# Fitting a nanobody to an archaeal PRC-barrel domain

A surface made of β-strands poses a double chemical problem. Its exposed backbone groups need hydrogen-bond partners in the right geometry, while its apolar side chains need a cover that displaces water without burying an unpaired charge. The site studied here, on an archaeal PRC-barrel domain-containing protein, was such a surface, rich in leucine and valine and including a tryptophan.

Target sequence: MVLELNVTERKDVITKDGKKIGTLIGANVDTKTWTVLTLVVEVFKEVIEDLKIKKSVLKAPKITLKTDIVSVVGDVVQLSVDIKELKDYI

Starting nanobody: QVQLVESGGGLVQAGGSLRLSCAASRSVLSKLVVGWYRQAPGKQRELVADIGTDGSTRYADSVKGRFTIARDNAKNTAYLQMNSLKPEDTAVYYCNAGLDTRLFLSLWGQGTQVTVSS

In silico complex, binder last:
Amino acid sequence: MVLELNVTERKDVITKDGKKIGTLIGANVDTKTWTVLTLVVEVFKEVIEDLKIKKSVLKAPKITLKTDIVSVVGDVVQLSVDIKELKDYI
Amino acid sequence: QVQLVESGGGLVQAGGSLRLSCAASRSVLSKLVVGWYRQAPGKQRELVADIGTDGSTRYADSVKGRFTIARDNAKNTAYLQMNSLKPEDTAVYYCNAGLDTRLFLSLWGQGTQVTVSS
Repeated sequence: MVLELNVTERKDVITKDGKKIGTLIGANVDTKTWTVLTLVVEVFKEVIEDLKIKKSVLKAPKITLKTDIVSVVGDVVQLSVDIKELKDYI
Repeated sequence: QVQLVESGGGLVQAGGSLRLSCAASRSVLSKLVVGWYRQAPGKQRELVADIGTDGSTRYADSVKGRFTIARDNAKNTAYLQMNSLKPEDTAVYYCNAGLDTRLFLSLWGQGTQVTVSS
């Protein structure tokens, strides 16, 4: 089973090529292993348009990202991929 | 999605007691740190008490000795016993349940009003 949890402190999410795509708002956690499966990111509207994400599948301006592409979690969430590659990890 | 539902709030005279409950809609609380927070009008939300997965507890100085946090993992519920209530304890009380990780992931309840009359 998957549990969606929220962050207590929002963090900016930055691609490898330095583009701020939005803020981290939560994560999906597997309740069998208690491991983080994906991050939930609230994204800027222009990022949704640039990535050509179908608005019909979005109830809010948020995406889920696979944790494979998270490089560093500190004051920001640093991704290990450029913005053009981001769609492959949603 | 798991929901946290607070109950047990209400109006009470100073010196009285209330017991707040926080029930999760699924059996997940045993793996989470459960905390109670409160927010009075015009003030920031503040931690009142929390209880870790190992049973360790913390209390705000303003409630130490008067409030007791507990959990009942079999009932998937956490409790805040509030004794010797004072008017300054008047606030909306929120349950929070979270993972103790770098991301500080958690889940909030809707809140329950506690009003202490003099």

Residues are numbered sequentially along each chain, without an antibody numbering scheme. All structures were modelled, and each effect came from comparing predicted interfaces rather than from measurement. Every variant was built on, and judged against, the current lead, the best design up to that point.

## The CDR3 backbone and the CDR1 patch

The first mutation was F104M in CDR3, where the phenylalanine hydrogen-bonded through its backbone to target T8. The prediction was that F104M might render the binder more potent than the starting design. Methionine kept the same bonds, so the contacts did not explain the gain. This variant became the current lead.

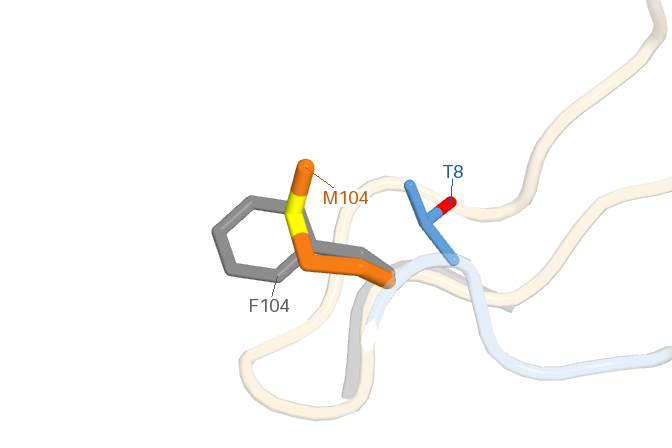
F104M beside target T8, with the old side chain in gray, the new one in orange and the target in blue. Only one of the repeated predictions is pictured each time, with dashes for its possible hydrogen bonds; some don't hold up in repeat predictions, and the text doesn't count them.

In CDR1, L32D replaced a leucine that rested against target W34. The predicted interaction suffered. Aspartate found no stable partner and the pose shifted: binder R102 gained hydrogen bonds to the backbone of target T67 and V70, but binder M104 lost its backbone pairing with T8. A carboxylate was probably too costly to desolvate beside this apolar patch.

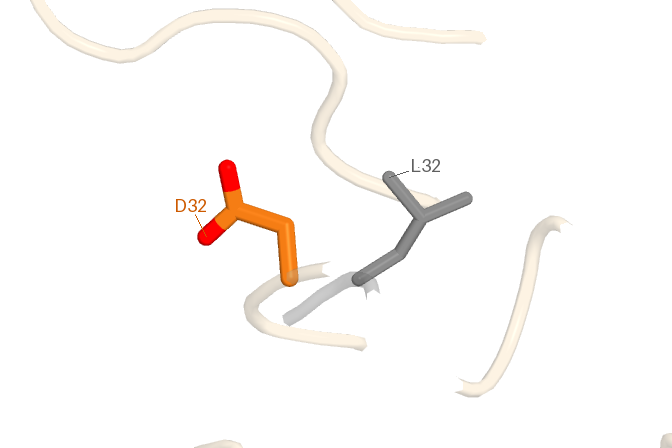
L32D, with the old binder laid onto the new pose and no target residue near enough to draw.

L32M changed the same leucine, still lying against target W34. The computed outcome was a gain in binding. Methionine touched target L3 and L5 as well as W34, suggesting that a longer, flexible apolar chain covered the patch more fully. It was carried forward.

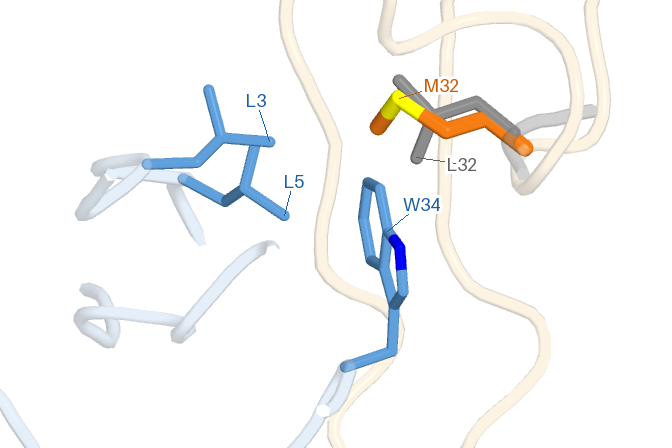
L32M with target L3, L5 and W34.

Next door, K31N exchanged a lysine that also leaned on target W34. The modelled binder was about as potent as the current lead. Asparagine kept the packing and added a hydrogen bond to W34, which may merely have replaced one to water. The lead stayed unchanged.

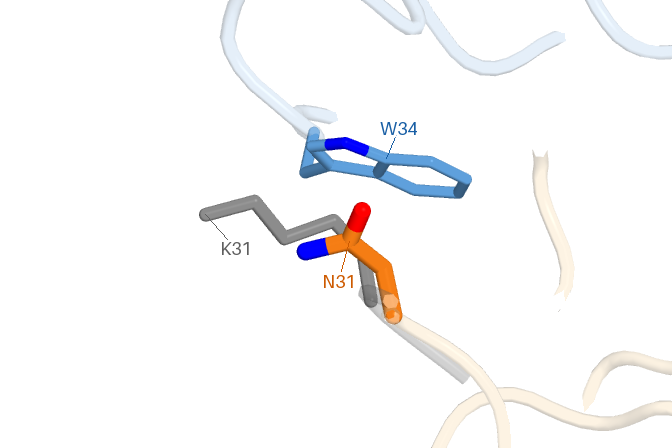
K31N beside target W34.

## CDR3 along the target strand

L105M altered a leucine seated among target L5, V7 and A27. The predicted interaction suffered severely. Methionine still met L5 and A27 but lost V7. Although both residues are apolar, leucine's branched shape seemed to fit this spot much better.

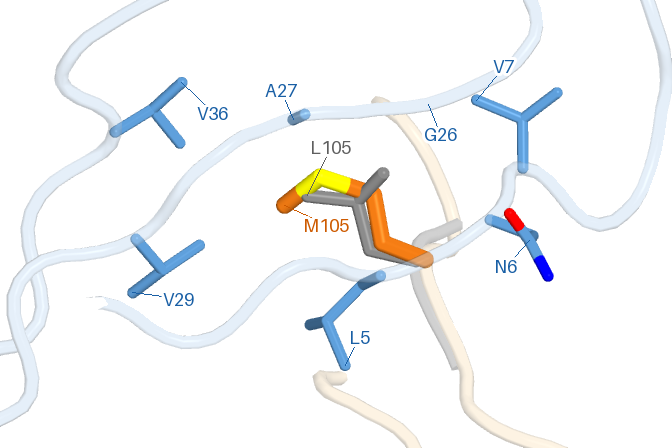
L105M among target residues including L5, V7 and A27.

One variant combined R102G, M104F and S106R. In the lead, R102 grazed target V73, while M104 and S106 paired backbone to backbone with target T8 and N6, respectively. The computed outcome was a large loss of binding. Neither G102 nor F104 held a steady contact, R106 only brushed target V7 and T8, and binder Q1 lost its hydrogen bond to target E4. The strand pairing had apparently come undone, though no single mutation could be blamed.

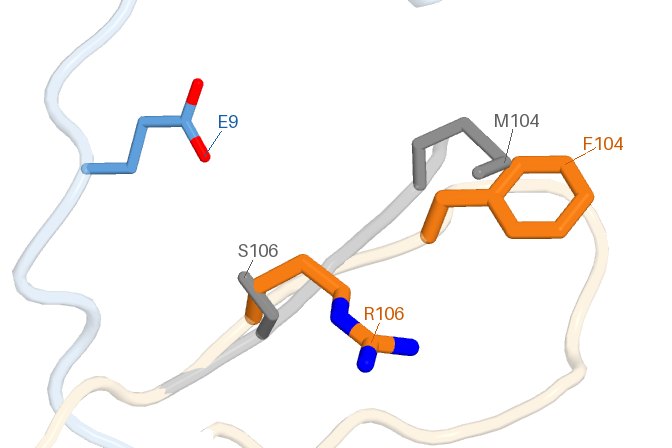
M104F and S106R near target E9, with the old binder laid onto the new pose.

S106G removed the side chain from the serine whose backbone paired with target N6. This was predicted to render the binder far less potent, and the variant could not be placed reliably. Glycine can form the same backbone bond, but its flexibility may have disfavored the extended conformation required.

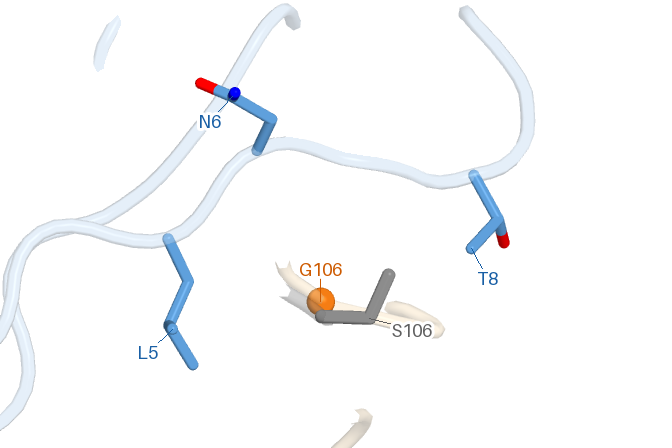
S106G with target L5, N6 and T8.

K31N, R102I and S106E were then introduced together, at residues that touched target W34, V73 and N6, respectively. The predicted interaction benefited greatly. N31 hydrogen-bonded to W34, I102 lightly touched target V36 and V73, and E106 kept the N6 pairing while resting on target T8. Binder T101 also reached target V36, and binder L103 reached target L24. CDR3 seemed to have settled more closely onto the surface, but this variant alone could not divide the credit. All three mutations entered the current lead.

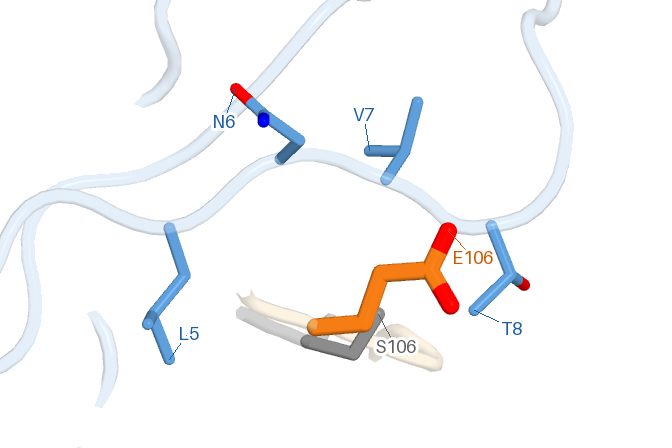
S106E beside target L5, N6, V7 and T8.

## CDR3 and the apolar face

L103F enlarged a leucine that lay against target L24 and V73. The computed outcome was no real change in binding. The ring kept both partners and added target L39 and V77, so there was evidently room for it, but wider contact brought no advantage. Leucine was retained.

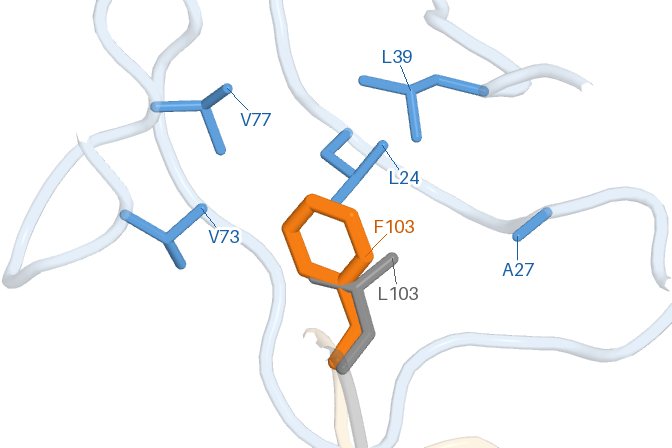
L103F with target L24, A27, L39, V73 and V77.

L105R put a charge in place of the leucine among target L5, V7 and A27. The modelled binder was far less potent than the current lead and had no dependable pose. Those apolar neighbors presumably offered the guanidinium group nothing in return for its lost water.

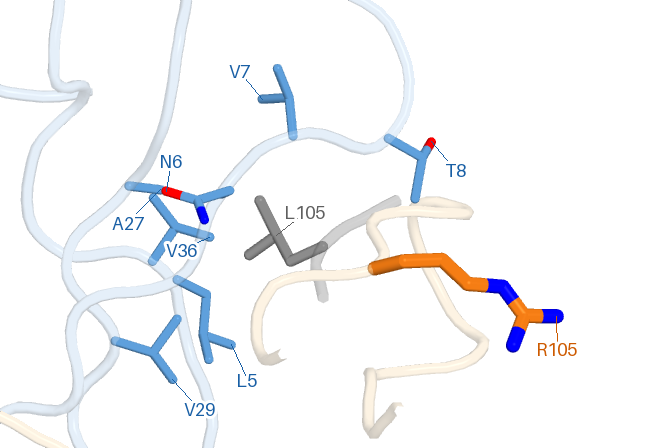
L105R laid onto the earlier design's pose, near target L5, V7 and A27.

R26Y, L99Q and L105F came as a set. R26 had touched target M1, L99 had covered target L5, V29 and W34, and L105 had sat among L5, V7 and A27. The predicted interaction suffered heavily, and no credible arrangement emerged. A polar amide at 99 or a bulky ring at 105 could each have disturbed the apolar center, but their effects were not separable from each other or from R26Y.

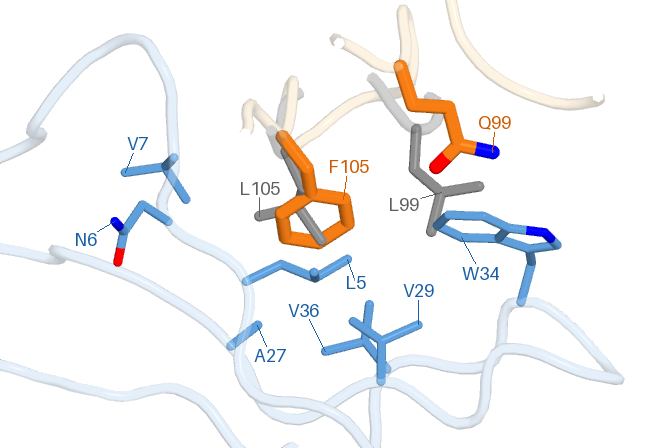
L105F and L99Q with target residues including L5, V7, V29 and W34.

L103H replaced the leucine lying on target L24 and V73. The computed outcome was a large loss of binding. Histidine left both partners and only skimmed target T8. Binder V28 lost target W34, binder T101 lost target V36, and binder M104 lost a hydrogen bond to T8. Since phenylalanine had been tolerated, the imidazole's polarity was a likelier cause than its size.

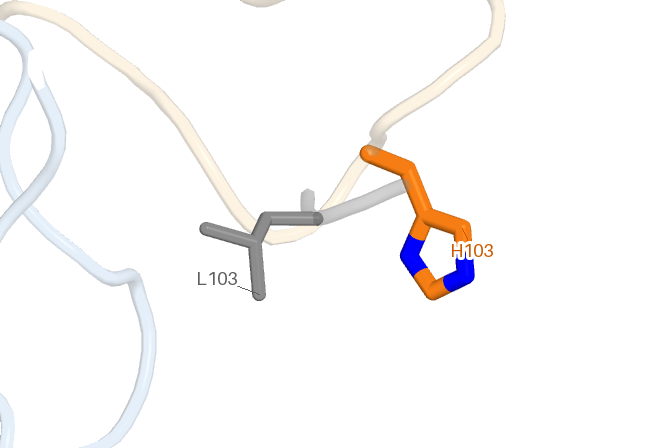
L103H, with the old binder laid onto the new pose and no target residue within drawing range.

E106S restored serine where glutamate paired with target N6 and rested on T8. The reversion was predicted to render the binder less potent. The backbone bond survived and binder M32 regained target L3, but the T8 packing disappeared, as did the contacts of binder T101 with target V36 and binder L103 with target L24. This isolated glutamate as a contributor to the earlier combined gain, perhaps because its longer side chain helped seat the loop.

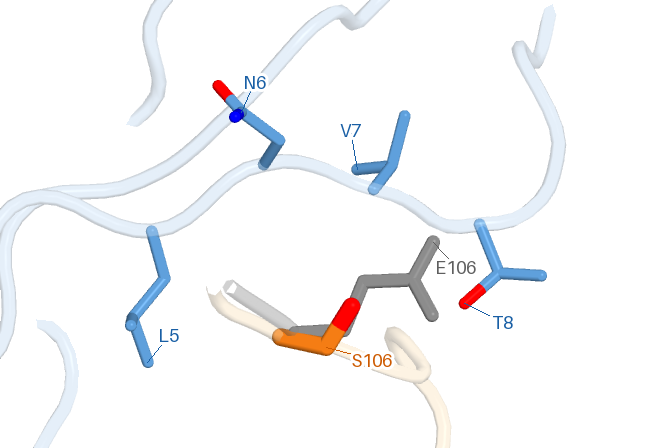
E106S beside target L5, N6, V7 and T8.

L103Y again changed the leucine on target L24 and V73. The predicted interaction was essentially unaffected. Tyrosine met target V36, L39 and V73 but not L24, and small gains and losses appeared elsewhere. Its mostly apolar ring probably served where histidine's had not. The lead kept leucine.

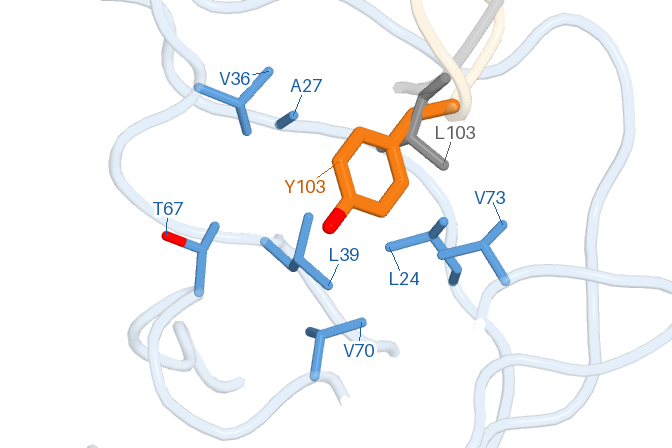
L103Y among target residues including L24, V36, L39 and V73.

L105P substituted proline for the leucine contacting target L5, V7 and A27. The computed outcome was a steep loss of binding, with no trustworthy pose. Proline probably could not fill leucine's space, and it may also have distorted the backbone between the two strand-pairing residues.

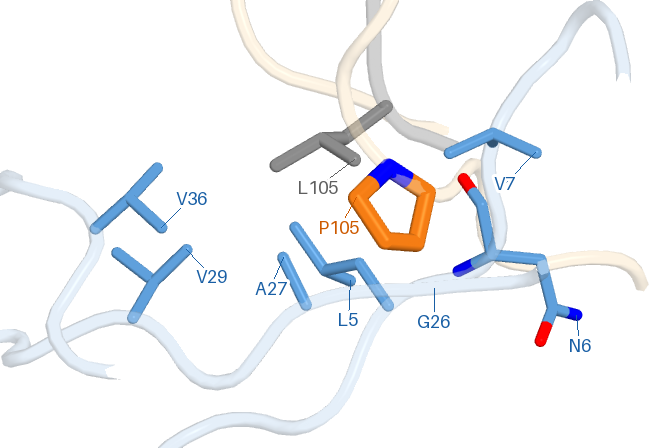
L105P laid onto the earlier design's pose, near target L5, N6, V7 and A27.

## The CDR1 rim and the apolar center

R26Q removed the charge from a CDR1 residue touching target M1. The modelled binder was about as potent as the current lead. Glutamine kept that contact, while binder M32 gained target L3 and binder L103 lost target V73. The positive charge seemed dispensable, but the mutation was not adopted.

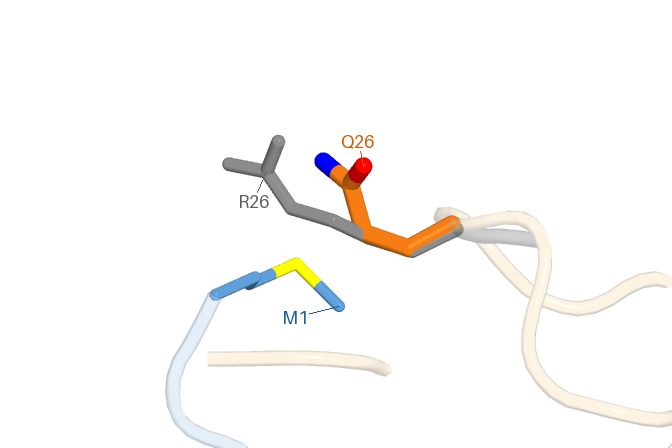
R26Q beside target M1.

L99I moved the branch point of the leucine covering target L5, V29 and W34. The predicted interaction was little affected. Isoleucine kept only W34, while binder I102 settled onto target V36, possibly compensating. The lead again stayed as it was.

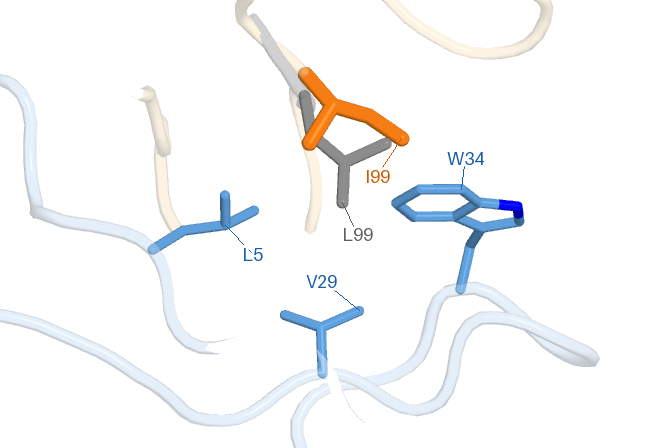
L99I with target L5, V29 and W34.

R26W, I102D and L105H were combined, replacing residues that touched target M1, grazed target V36 and V73, and sat among target L5, V7 and A27, respectively. The computed outcome was a large loss of binding, and the pose was left uncertain. Histidine at 105 was a plausible cause given that position's sensitivity, but the aspartate near apolar residues or the bulky tryptophan could also have contributed.

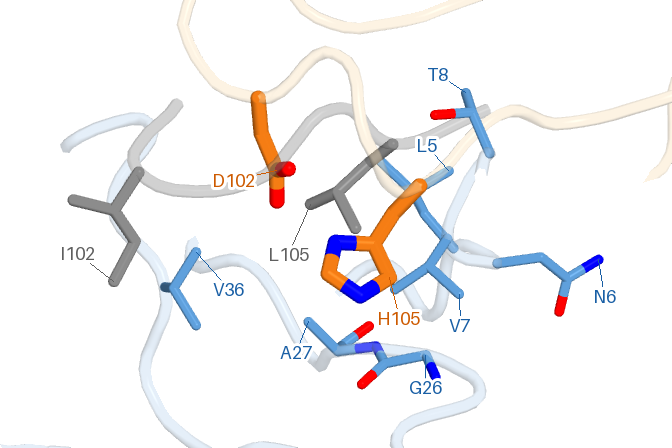
L105H and I102D laid onto the earlier design's pose, near target residues including L5, V7, A27 and V36.

## What the site asked of a binder

The best design overall carried K31N, L32M, R102I, F104M and S106E. It was predicted to bind far better than the starting nanobody, with a confidently modelled interface.

Final nanobody: QVQLVESGGGLVQAGGSLRLSCAASRSVLSNMVVGWYRQAPGKQRELVADIGTDGSTRYADSVKGRFTIARDNAKNTAYLQMNSLKPEDTAVYYCNAGLDTILMLELWGQGTQVTVSS

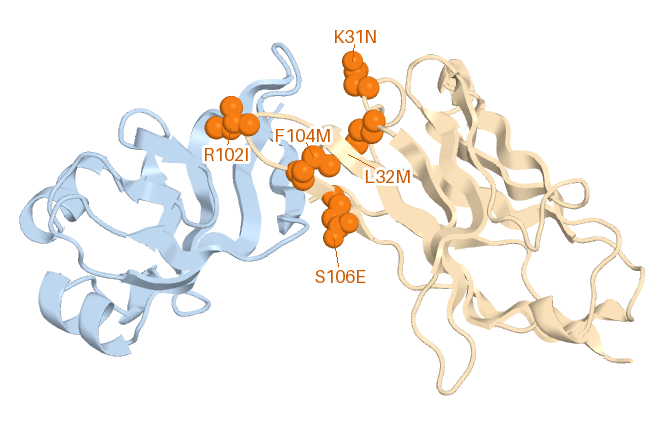
The final complex, with the target in pale blue, the binder in pale orange and the side chains that differ from the start as orange spheres.

The predictions favored a CDR3 that paired its backbone with target N6 and T8 through binder positions 106 and 104. Glutamate was preferred to serine at 106, and methionine to phenylalanine at 104. Between them, leucine at 105 fitted against target L5, V7 and A27, and every variant that replaced it fared far worse, even with methionine.

Around this anchor, the models favored apolar cover: methionine at binder position 32 over target L5 and W34, leucine or isoleucine at 99 beside W34, and leucine, phenylalanine or tyrosine at 103 near target V73. Binder positions 26 and 31 tolerated polar amides, and isoleucine at 102 belonged to the best design without having been tested alone. The predictions argued against aspartate at 32, histidine at 103, glycine at 106 and any of the tested replacements at 105. An added contact did not by itself improve predicted binding, and the favored designs combined well-fitted apolar side chains with intact backbone pairing.